The target was the copper resistance protein NlpE N-terminal domain-containing protein from Phenylobacterium, possibly just one domain of it, with this sequence: MKPLLAALTAVALTAACAPAAPPETAEAPAAAASADPAAPQVGTYEGVLPCADCPGIRTRLTLEGPPGHRYRLERTYLERSPEPFVEEGVYYILRGSAADPDATVFELGADSGEYFQRTGPDELVKLDREMAPIASSANLSLRRVR

The starting binder was an antibody Fv, made of a heavy-chain and a light-chain variable domain: VH: EVQLVESGGGLVQPGGSLRLSCAASGFTIRSYWMHWVRQAPGKGLEWVGWINIAAGTTDYADSVKGRFTISADTSKNTAYLQMNSLRAEDTAVYYCARGQSWLRYWGQGTLVTVSS VL: DIQMTQSPSSLSASVGDRVTITCRASQDVDVFLAWYQQKPGKAPKLLIYSIYNLESGVPSRFSGSGSGTDFTLTISSLQPEDFATYYCQQAYSSPYTFGQGTKVEIK

Folding the sequences together gives this model.
């Protein structure tokens, strides 16, 4: 059931003429104030995650370091809407996922049900609302781009 | 608003059994790990165990392993601590708490006294 | 098991004093170190998580620091409501052990 979503008319149109704008360099939010070894998660991660009703969801997640531990999550539903849906807040660092008691997991917002597991220095993998692996052969990874 | 309320504490003889309940409101316990932590009179905090309700897995401190069992009934939004083969050193206030690594929400505690 | 050792076991201080409590882990616990405050007859309250971060509603006079195995809780200017027992806890690996506690008393 996920049409997602709504959005749509991507209508190409636009795409064409807005060269640019978009990515508007949303990259503006640089990585955290510093590449602190005590905060190795800091950075921006991107990937195209599965979408039931569209070719994919371009997902960009920026994690900031202490003391705030803030995040910004941008999701663009490809071929549906050119504008990303943006969510911001505080993230929490958890120990243990449903499958791995030694996992490092990031919860985006208190009681949100949104979880990403750190699976390498440059990789995060989406988990389901139970903090379990999502049963799918599709890509669930975000890769560090900054 | 998140609330946890423990119940079921009381006086019990060594070797006896007791079951504590942790009734949760303001959230669905299936989505979180639930912990039990105890505190003997005048002493510090001792972690007892956790349950990952979604995965159906548990772990316990060595001092209680084999004697205590944590379970949950999601239809009642309640976690349980079954304590068997109780000993005097199990006398404590027992707290339930919610969290993976950080125990943000705690109940008020329920006292268990193990004494002849 | 990872042992957590707090120092001191107790201390006496006056309102306005700077108070420092230390916690040593028997092995590296990454960022999985928290501090709790407990007042008599009450449940513990989370103060600081991930070594440095204040829980919502916790006054800015509380701060955490450290890395590796050595961690510190600091209260920059002690207030009357801060007289309590403080516990560190590692959440790196089960069992999730607490330090033995530090009681902060009014002088």
């Amino acid at each position: 059931m996920k049409p997602l979503l709504a959005a749509l008319t991507a209508v190409a149109l636009t795409a064409a003429c807005a060269p640019a704008a978009p990515p508007e360099t949303a990259e503006a939010p640089a990585a955290a104030a510093s590449a602190d070894p005590a905060a190795p998660q800091v950075g921006t991660y991107e990937g195209v995650l599965p979408c039931a009703d569209c070719p994919g969801i371009r997902t960009r997640l920026t994690l900031e370091g202490p003391p705030g531990h803030r995040y910004r999550l941008e999701r663009t539903y490809l071929e549906r809407s050119p504008e990303p849906f943006v969510e911001e807040g505080v993230y929490y660092i958890l120990r243990g996922s449903a499958a791995d008691p030694d996992a490092t997991v990031f919860e985006l917002g208190a009681d949100s049900g949104e979880y990403f597991q750190r699976t390498g220095p440059d990789e995060l993998v989406k988990l389901d609302r139970e903090m379990a692996p999502i049963a799918s052969s599709a890509n669930l990874s975000l890769r560090r781009v900054r | 608003e998140v609330q946890l309320v423990e119940s079921g504490g009381g006086l019990v003889q060594p070797g006896g059994s007791l079951r504590l309940s942790c009734a949760a409101s303001g959230f669905t316990i299936r989505s979180y790990w639930m912990h039990w932590v105890r505190q003997a009179p005048g002493k510090g905090l001792e972690w007892v165990g956790w349950i990952n309700i979604a995965a159906g897995t548990t772990d316990y401190a060595d001092s209680v392993k084999g004697r205590f069992t944590i379970s949950a009934d999601t239809s009642k939004n309640t976690a349980y601590l079954q304590m068997n083969s109780l000993r005097a050193e199990d006398t404590a206030v027992y707290y339930c708490a919610r969290g993976q690594s950080w125990l943000r929400y705690w109940g008020q505690g329920t006292l268990v006294t193990v004494s002849s | 098991d990872i042992q957590m050792t707090q120092s001191p076991s107790s201390l006496s201080a006056s309102v306005g004093d700077r108070v420092t409590i230390t916690c040593r882990a028997s092995q590296d616990v990454d960022v999985f170190l928290a501090w709790y405050q407990q007042k008599p007859g009450k449940a513990p309250k989370l103060l600081i998580y991930s070594i440095y971060n204040l829980e919502s509603g916790v006054p800015s006079r509380f701060s955490g620091s450290g890395s590796g195995t050595d961690f510190t809780l600091t209260i920059s200017s002690l207030q009357p409501e801060d007289f309590a027992t403080y516990y560190c806890q590692q959440a790196y690996s089960s069992p999730y052990t607490f330090g033995q506690g530090t009681k902060v008393e009014i002088k």

Residues are numbered sequentially along each chain, not by an antibody scheme. Every structure and binding outcome here was computed, and none was measured.

The site on the target included the strand from V90 to R95 and the loop after it, along with loop residues such as P66, H69, D111, R129 and E130. In the starting model, heavy-chain CDR-H3 and the light-chain loops gathered around that strand, while heavy-chain arginines paired with the target's D111 and E130.

## Design 1: heavy-chain S101Y

We begin in CDR-H3, with the replacement S101Y. The serine made a hydrogen bond to the backbone of target I93.

Computed binding went down sharply, and the replacement was dropped. The model could not place the antibody with confidence, so there were no new contacts to read. A serine that close to the target's backbone probably left too little room for an aromatic ring.

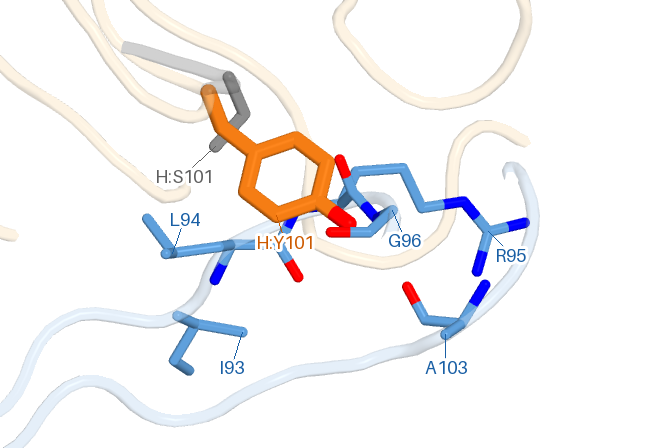
Heavy-chain S101Y beside target I93, L94, R95 and G96, with the old side chain in gray, the new one in orange and the target's residues in blue. Here and below, any dashes link polar atoms that lie close in one sampled model; the description keeps to bonds found in a majority of the models.

## Design 2: heavy-chain Q100M and Y105V

Both replacements lay in CDR-H3. Q100 had rested against target L94 and M131, while Y105 only grazed target D111.

The pair was predicted to weaken binding greatly and was set aside. No reliable arrangement of the complex emerged. Both replacements removed hydrogen-bonding groups, which may have mattered, but their effects could not be separated.

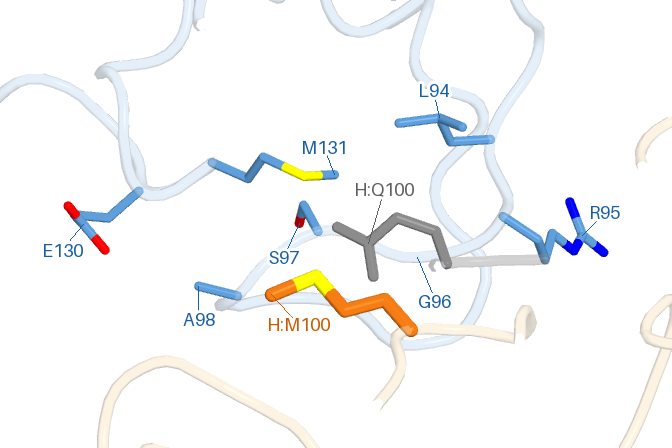
Heavy-chain Q100M near target L94, G96 and M131.

## Design 3: heavy-chain A54G and light-chain V31A

This design trimmed two small side chains. Heavy-chain A54, in CDR-H2, had touched target E130, and light-chain V31, in CDR-L1, had leaned on target I93.

The modelled interface deteriorated badly, so the starting design stayed. The antibody's position became uncertain. Lost packing is a plausible cause, as is the extra flexibility of glycine, though neither replacement was tried alone.

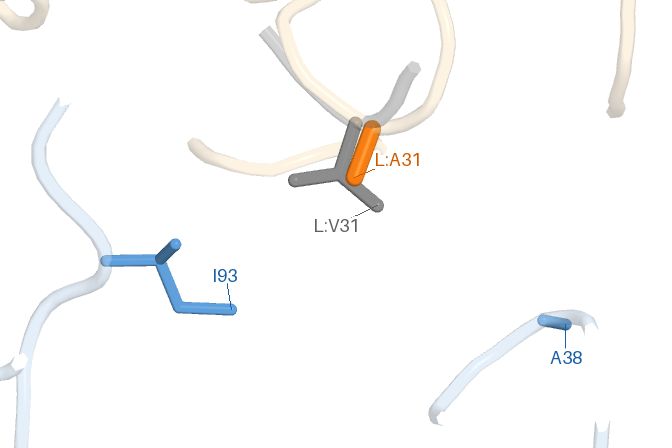
Light-chain V31A with target A38 and I93.

## Design 4: heavy-chain Q100K and light-chain N53L

Here heavy-chain Q100, the neighbour of target L94 and M131, became lysine. Light-chain N53, in CDR-L2, which touched and hydrogen-bonded to target H69, became leucine.

Computed binding stayed about the same, and neither replacement was kept. The lysine retained the glutamine's packing and also reached target Y115, forming a hydrogen bond. The leucine lay against H69 without one, and light-chain F32 picked up target L94. Gains and losses may have cancelled.

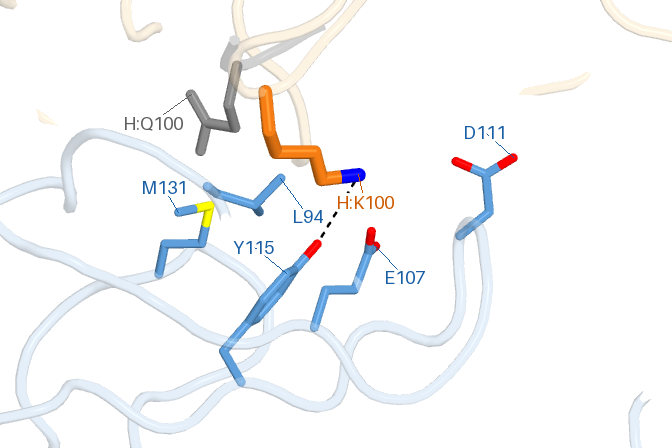
Heavy-chain Q100K among target L94, Y115 and M131.

## Design 5: light-chain F32E

In CDR-L1, F32E exchanged an aromatic ring for an acid. The ring had lain across target I93 and R95.

This design was expected to be a far weaker binder and was discarded. It gave no trustworthy model of the complex. Although glutamate can pair with arginine, this spot probably needed a broad nonpolar surface to cover the isoleucine and the arginine's hydrocarbon stem.

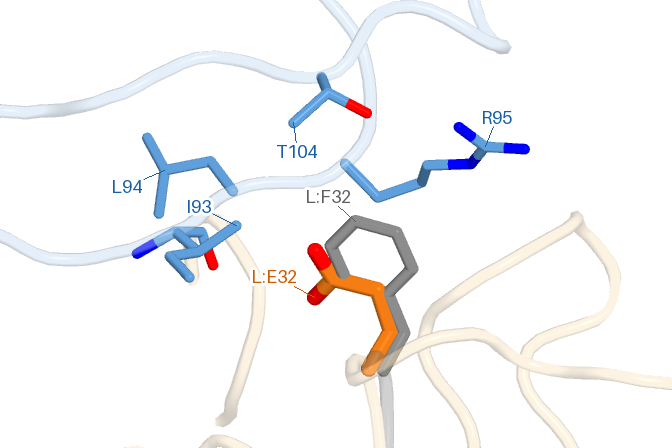
Light-chain F32E facing target I93, L94 and R95.

## Design 6: light-chain S50D

The replacement S50D put an acid into CDR-L2. The serine had made only glancing contact with target H69 and I93.

The modelled interface improved, and this became the best design so far. The aspartate sat against I93. Elsewhere, heavy-chain Q100 gained a hydrogen bond to the backbone of target G96, and light-chain F32 extended its contact to target L94. The somewhat larger side chain seems to have filled a gap and helped settle the antibody along the strand.

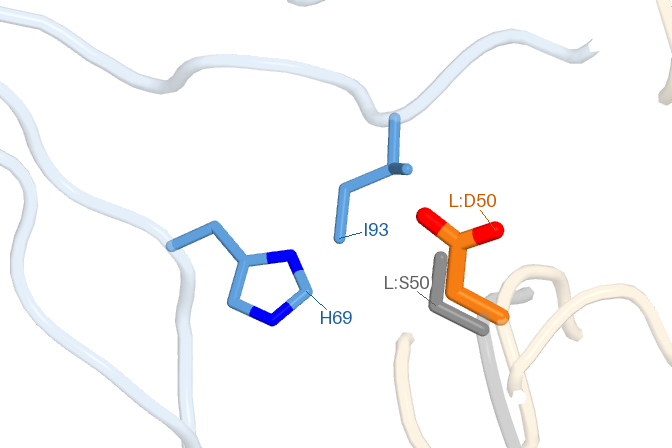
Light-chain S50D next to target H69 and I93.

## Design 7: heavy-chain N52L and S101Y

With light-chain D50 in place, heavy-chain N52L was combined with S101Y. N52, in CDR-H2, had hydrogen-bonded to the backbone of target A98, and S101 at this stage touched target R95.

Computed binding fell steeply, and both replacements were abandoned. The model found no convincing placement. Leucine could not have made the asparagine's hydrogen bond, but S101Y had already been very damaging alone, so this said little about position 52.

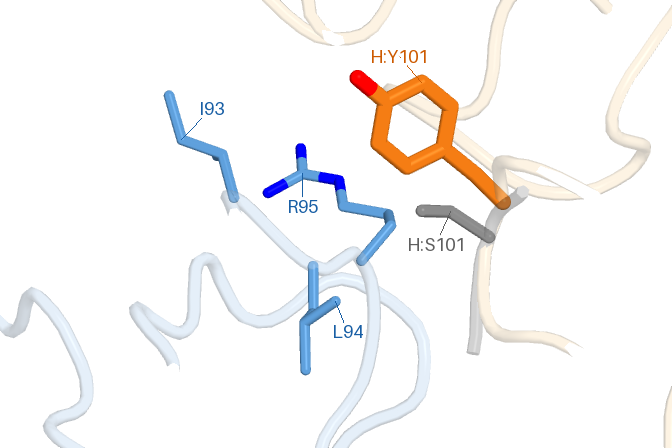
Heavy-chain S101Y alongside target I93, L94 and R95.

## Design 8: heavy-chain R98K

At the base of CDR-H3, R98K swapped one positive residue for another. The arginine had formed a salt bridge with target D111.

The replacement was predicted to weaken binding, so the arginine stayed. Lysine still made the salt bridge, but the antibody shifted, and heavy-chain Y32 lost its hydrogen bond to D111. Charge alone was apparently not enough: arginine's longer reach and flat tip may have held a better geometry.

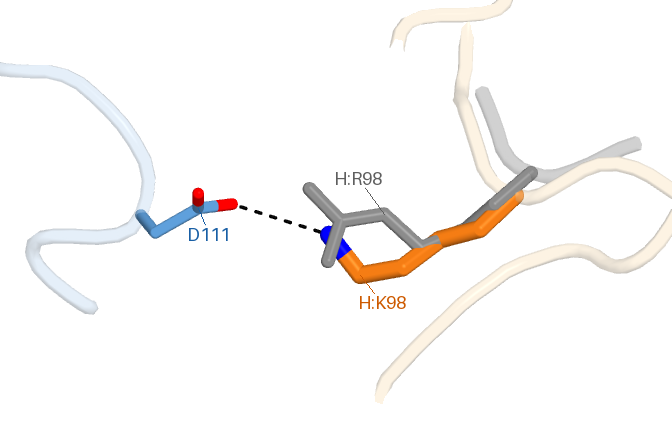
Heavy-chain R98K opposite target D111.

## Design 9: heavy-chain S31E and light-chain N53P

Heavy-chain S31, in CDR-H1, had just brushed target R129, E130 and M131. It became glutamate, while light-chain N53, hydrogen-bonded to target H69, became proline.

Computed binding went up, and both replacements joined D50 in the best design so far. The glutamate formed a salt bridge with R129, and the proline nestled against H69. Heavy-chain S101 gained contact with target L94, and light-chain Y52 with target P67, although heavy-chain Y32 lost its hydrogen bond to target D111. The charge pair and a stiffer CDR-L2 could each have helped.

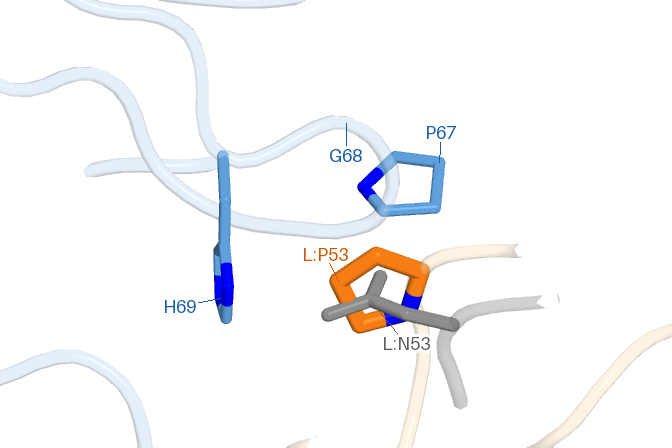
Light-chain N53P by target P67, G68 and H69.

## Design 10: light-chain P53L

The replacement P53L put a larger, more flexible side chain where the proline had met target H69.

The modelled interface deteriorated, and the proline was retained. Leucine touched both G68 and H69 of the target, and heavy-chain Y32 regained its bond to target D111. However, heavy-chain Y105 lost its own hydrogen bond to D111, heavy-chain R104 left target Y92, and light-chain D50 left target I93. The compact ring had probably allowed a better seating of the whole antibody.

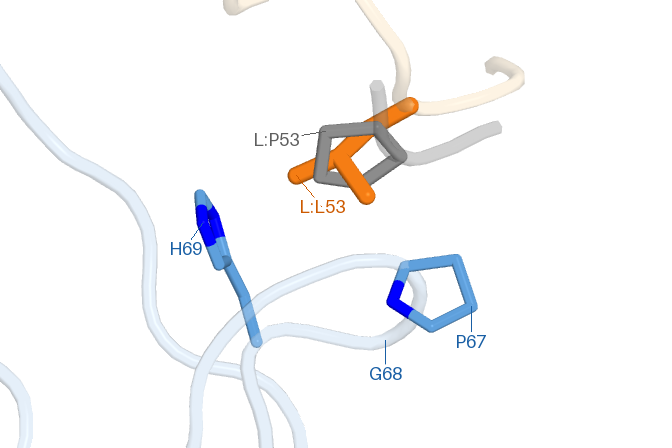
Light-chain P53L against target P67, G68 and H69.

## Design 11: light-chain Y92F

In CDR-L3, Y92F removed a hydroxyl group. The tyrosine had lain against target R95 and hydrogen-bonded to it through the antibody's backbone.

Computed binding was essentially unchanged, and the tyrosine stayed. Phenylalanine preserved both the packing and the backbone bond, suggesting that the hydroxyl contributed little.

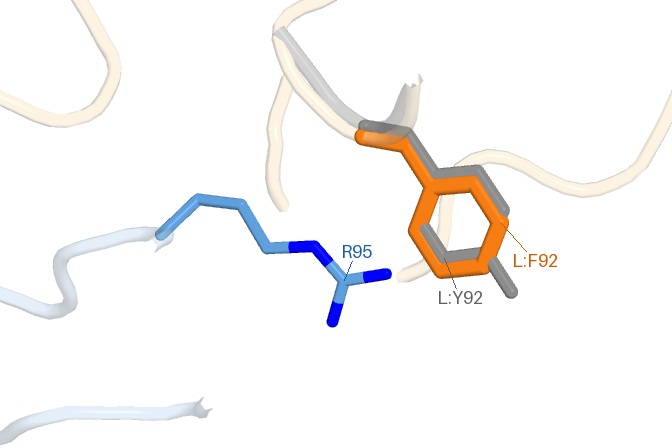
Light-chain Y92F beside target R95.

## Design 12: light-chain F32V and Y92W

This design shrank one light-chain aromatic residue and enlarged another. F32 had covered target I93, L94 and R95, and Y92 had met R95 with its ring and backbone.

A much weaker binder was expected, and the pair was dropped. The complex could not be modelled reliably. Losing the ring at position 32 would fit the result with F32E, but the tryptophan may also have crowded R95.

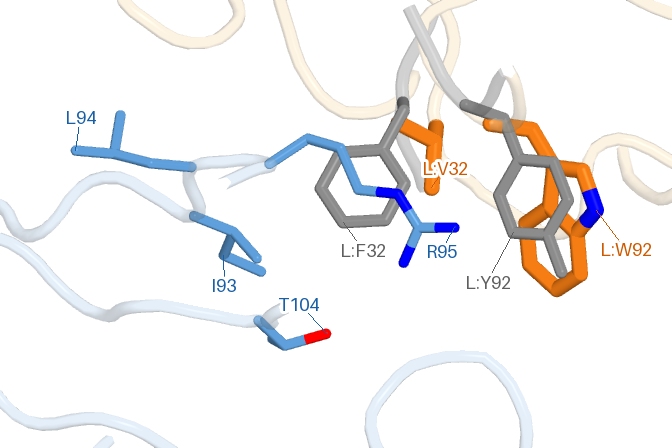
Light-chain F32V and Y92W around target I93, L94 and R95.

## Design 13: heavy-chain E31Y and Y32R

These replacements were neighbours in CDR-H1. E31 had held the salt bridge to target R129, while Y32 by then scarcely reached target D111 and Y115.

Together they were predicted to weaken binding severely, and neither was kept. The new tyrosine lay against target R129 and E130. The new arginine formed a salt bridge with D111 and a hydrogen bond to Y115, while heavy-chain R30 lost its packing on E130. These contacts did not explain so large a drop. Giving up the R129 pairing may have been costly, as may adding positive charge near heavy-chain R98.

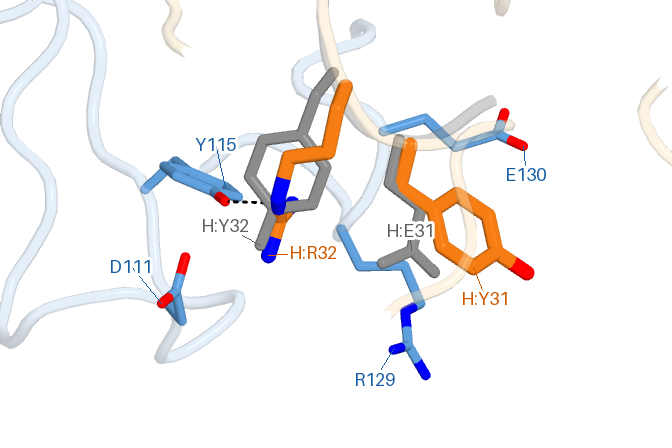
Heavy-chain E31Y and Y32R with target D111, Y115, R129 and E130.

## Design 14: heavy-chain R98F and Q100T

Back in CDR-H3, R98F replaced the salt-bridge partner of target D111. Q100T shortened a residue that touched target L94 and M131 and hydrogen-bonded to the backbone of target G96.

Computed binding dropped a long way, leaving the best design so far as it was. No dependable binding arrangement was found. Phenylalanine could not balance the aspartate's charge, and threonine was probably too short to do the glutamine's job, so either could have been responsible.

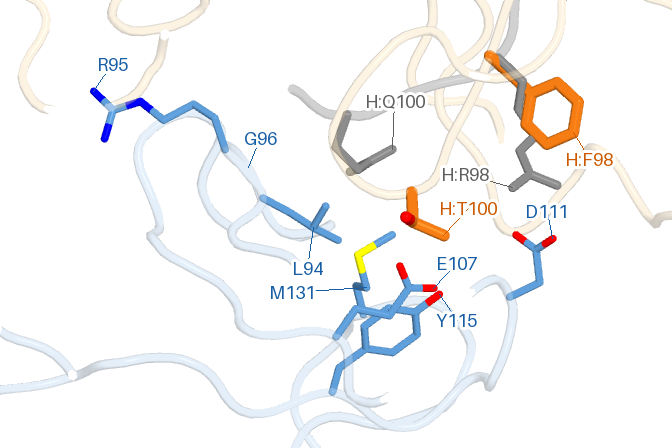
Heavy-chain R98F and Q100T near target L94, G96, D111 and M131.

## Design 15: heavy-chain Y32F and light-chain Y52R

Heavy-chain Y32, only lightly touching target D111 and Y115, became phenylalanine. Light-chain Y52, in CDR-L2, which rested on target P66 and P67, became arginine.

The pair was predicted to strengthen binding, and both replacements were carried forward. The phenylalanine remained marginal, skimming target D111, Y115 and M131, and the arginine kept contact with P66. Heavy-chain W102 gained a hydrogen bond to the backbone of target I93, while heavy-chain S101 drew away from target L94 and R95. A small adjustment of CDR-H3 may have helped, but the replaced residues' own contacts offered no clear explanation.

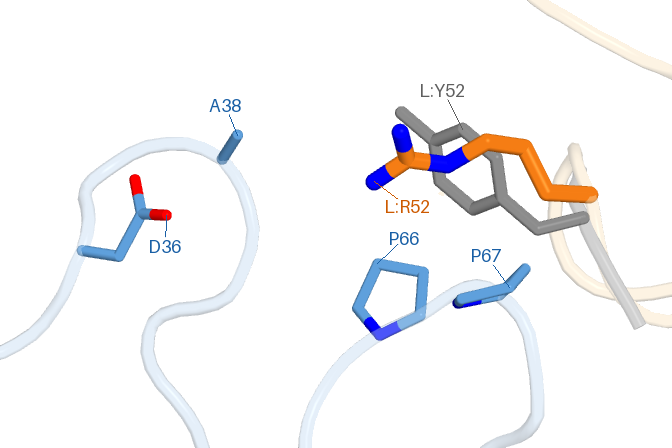
Light-chain Y52R near target D36, A38, P66 and P67.

## The design and its site

Design 15 was the best overall, carrying heavy-chain S31E and Y32F and light-chain S50D, Y52R and N53P. Its interface was modelled with confidence, and it was expected to be a far stronger binder than the starting design.

Its sequence was: VH: EVQLVESGGGLVQPGGSLRLSCAASGFTIREFWMHWVRQAPGKGLEWVGWINIAAGTTDYADSVKGRFTISADTSKNTAYLQMNSLRAEDTAVYYCARGQSWLRYWGQGTLVTVSS VL: DIQMTQSPSSLSASVGDRVTITCRASQDVDVFLAWYQQKPGKAPKLLIYDIRPLESGVPSRFSGSGSGTDFTLTISSLQPEDFATYYCQQAYSSPYTFGQGTKVEIK

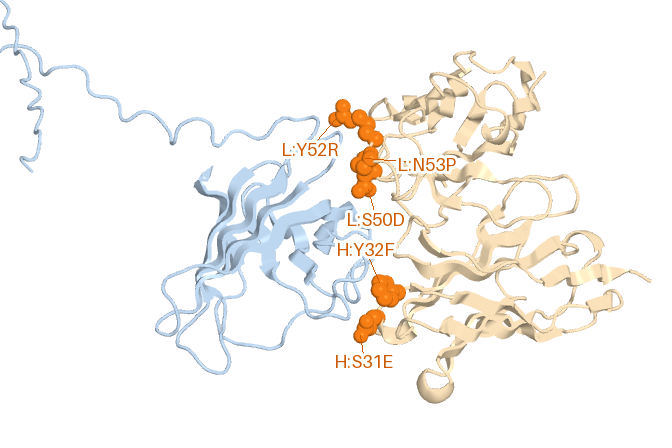
The whole final complex, with the target in pale blue, the binder in pale orange and the side chains that differ from the start as orange spheres.

So what did this target want? The predictions favored close coverage of its stretch from Y92 to G96, combining packing with hydrogen bonds to the backbone. Heavy-chain Q100 and W102 and light-chain D50 supplied both in the final model. Light-chain V31 and the aromatic F32 covered target I93, and an aromatic ring at light-chain 92, either tyrosine or phenylalanine, suited target R95.

Around that core, the predictions favored matched charges: heavy-chain R98 for target D111, with arginine preferred to lysine, and heavy-chain R30 and E31 for target E130 and R129. Against target H69, they preferred proline to leucine at light-chain 53. Heavy-chain F32 and light-chain R52 were favored only as a pair.

They argued against a bulky residue at heavy-chain 101 and against removing the ring at light-chain 32. With less certainty, since the replacements came in pairs, they also discouraged trimming small packing residues, taking the polar tip from heavy-chain 100, or giving up the charges at heavy-chain 31 and 98.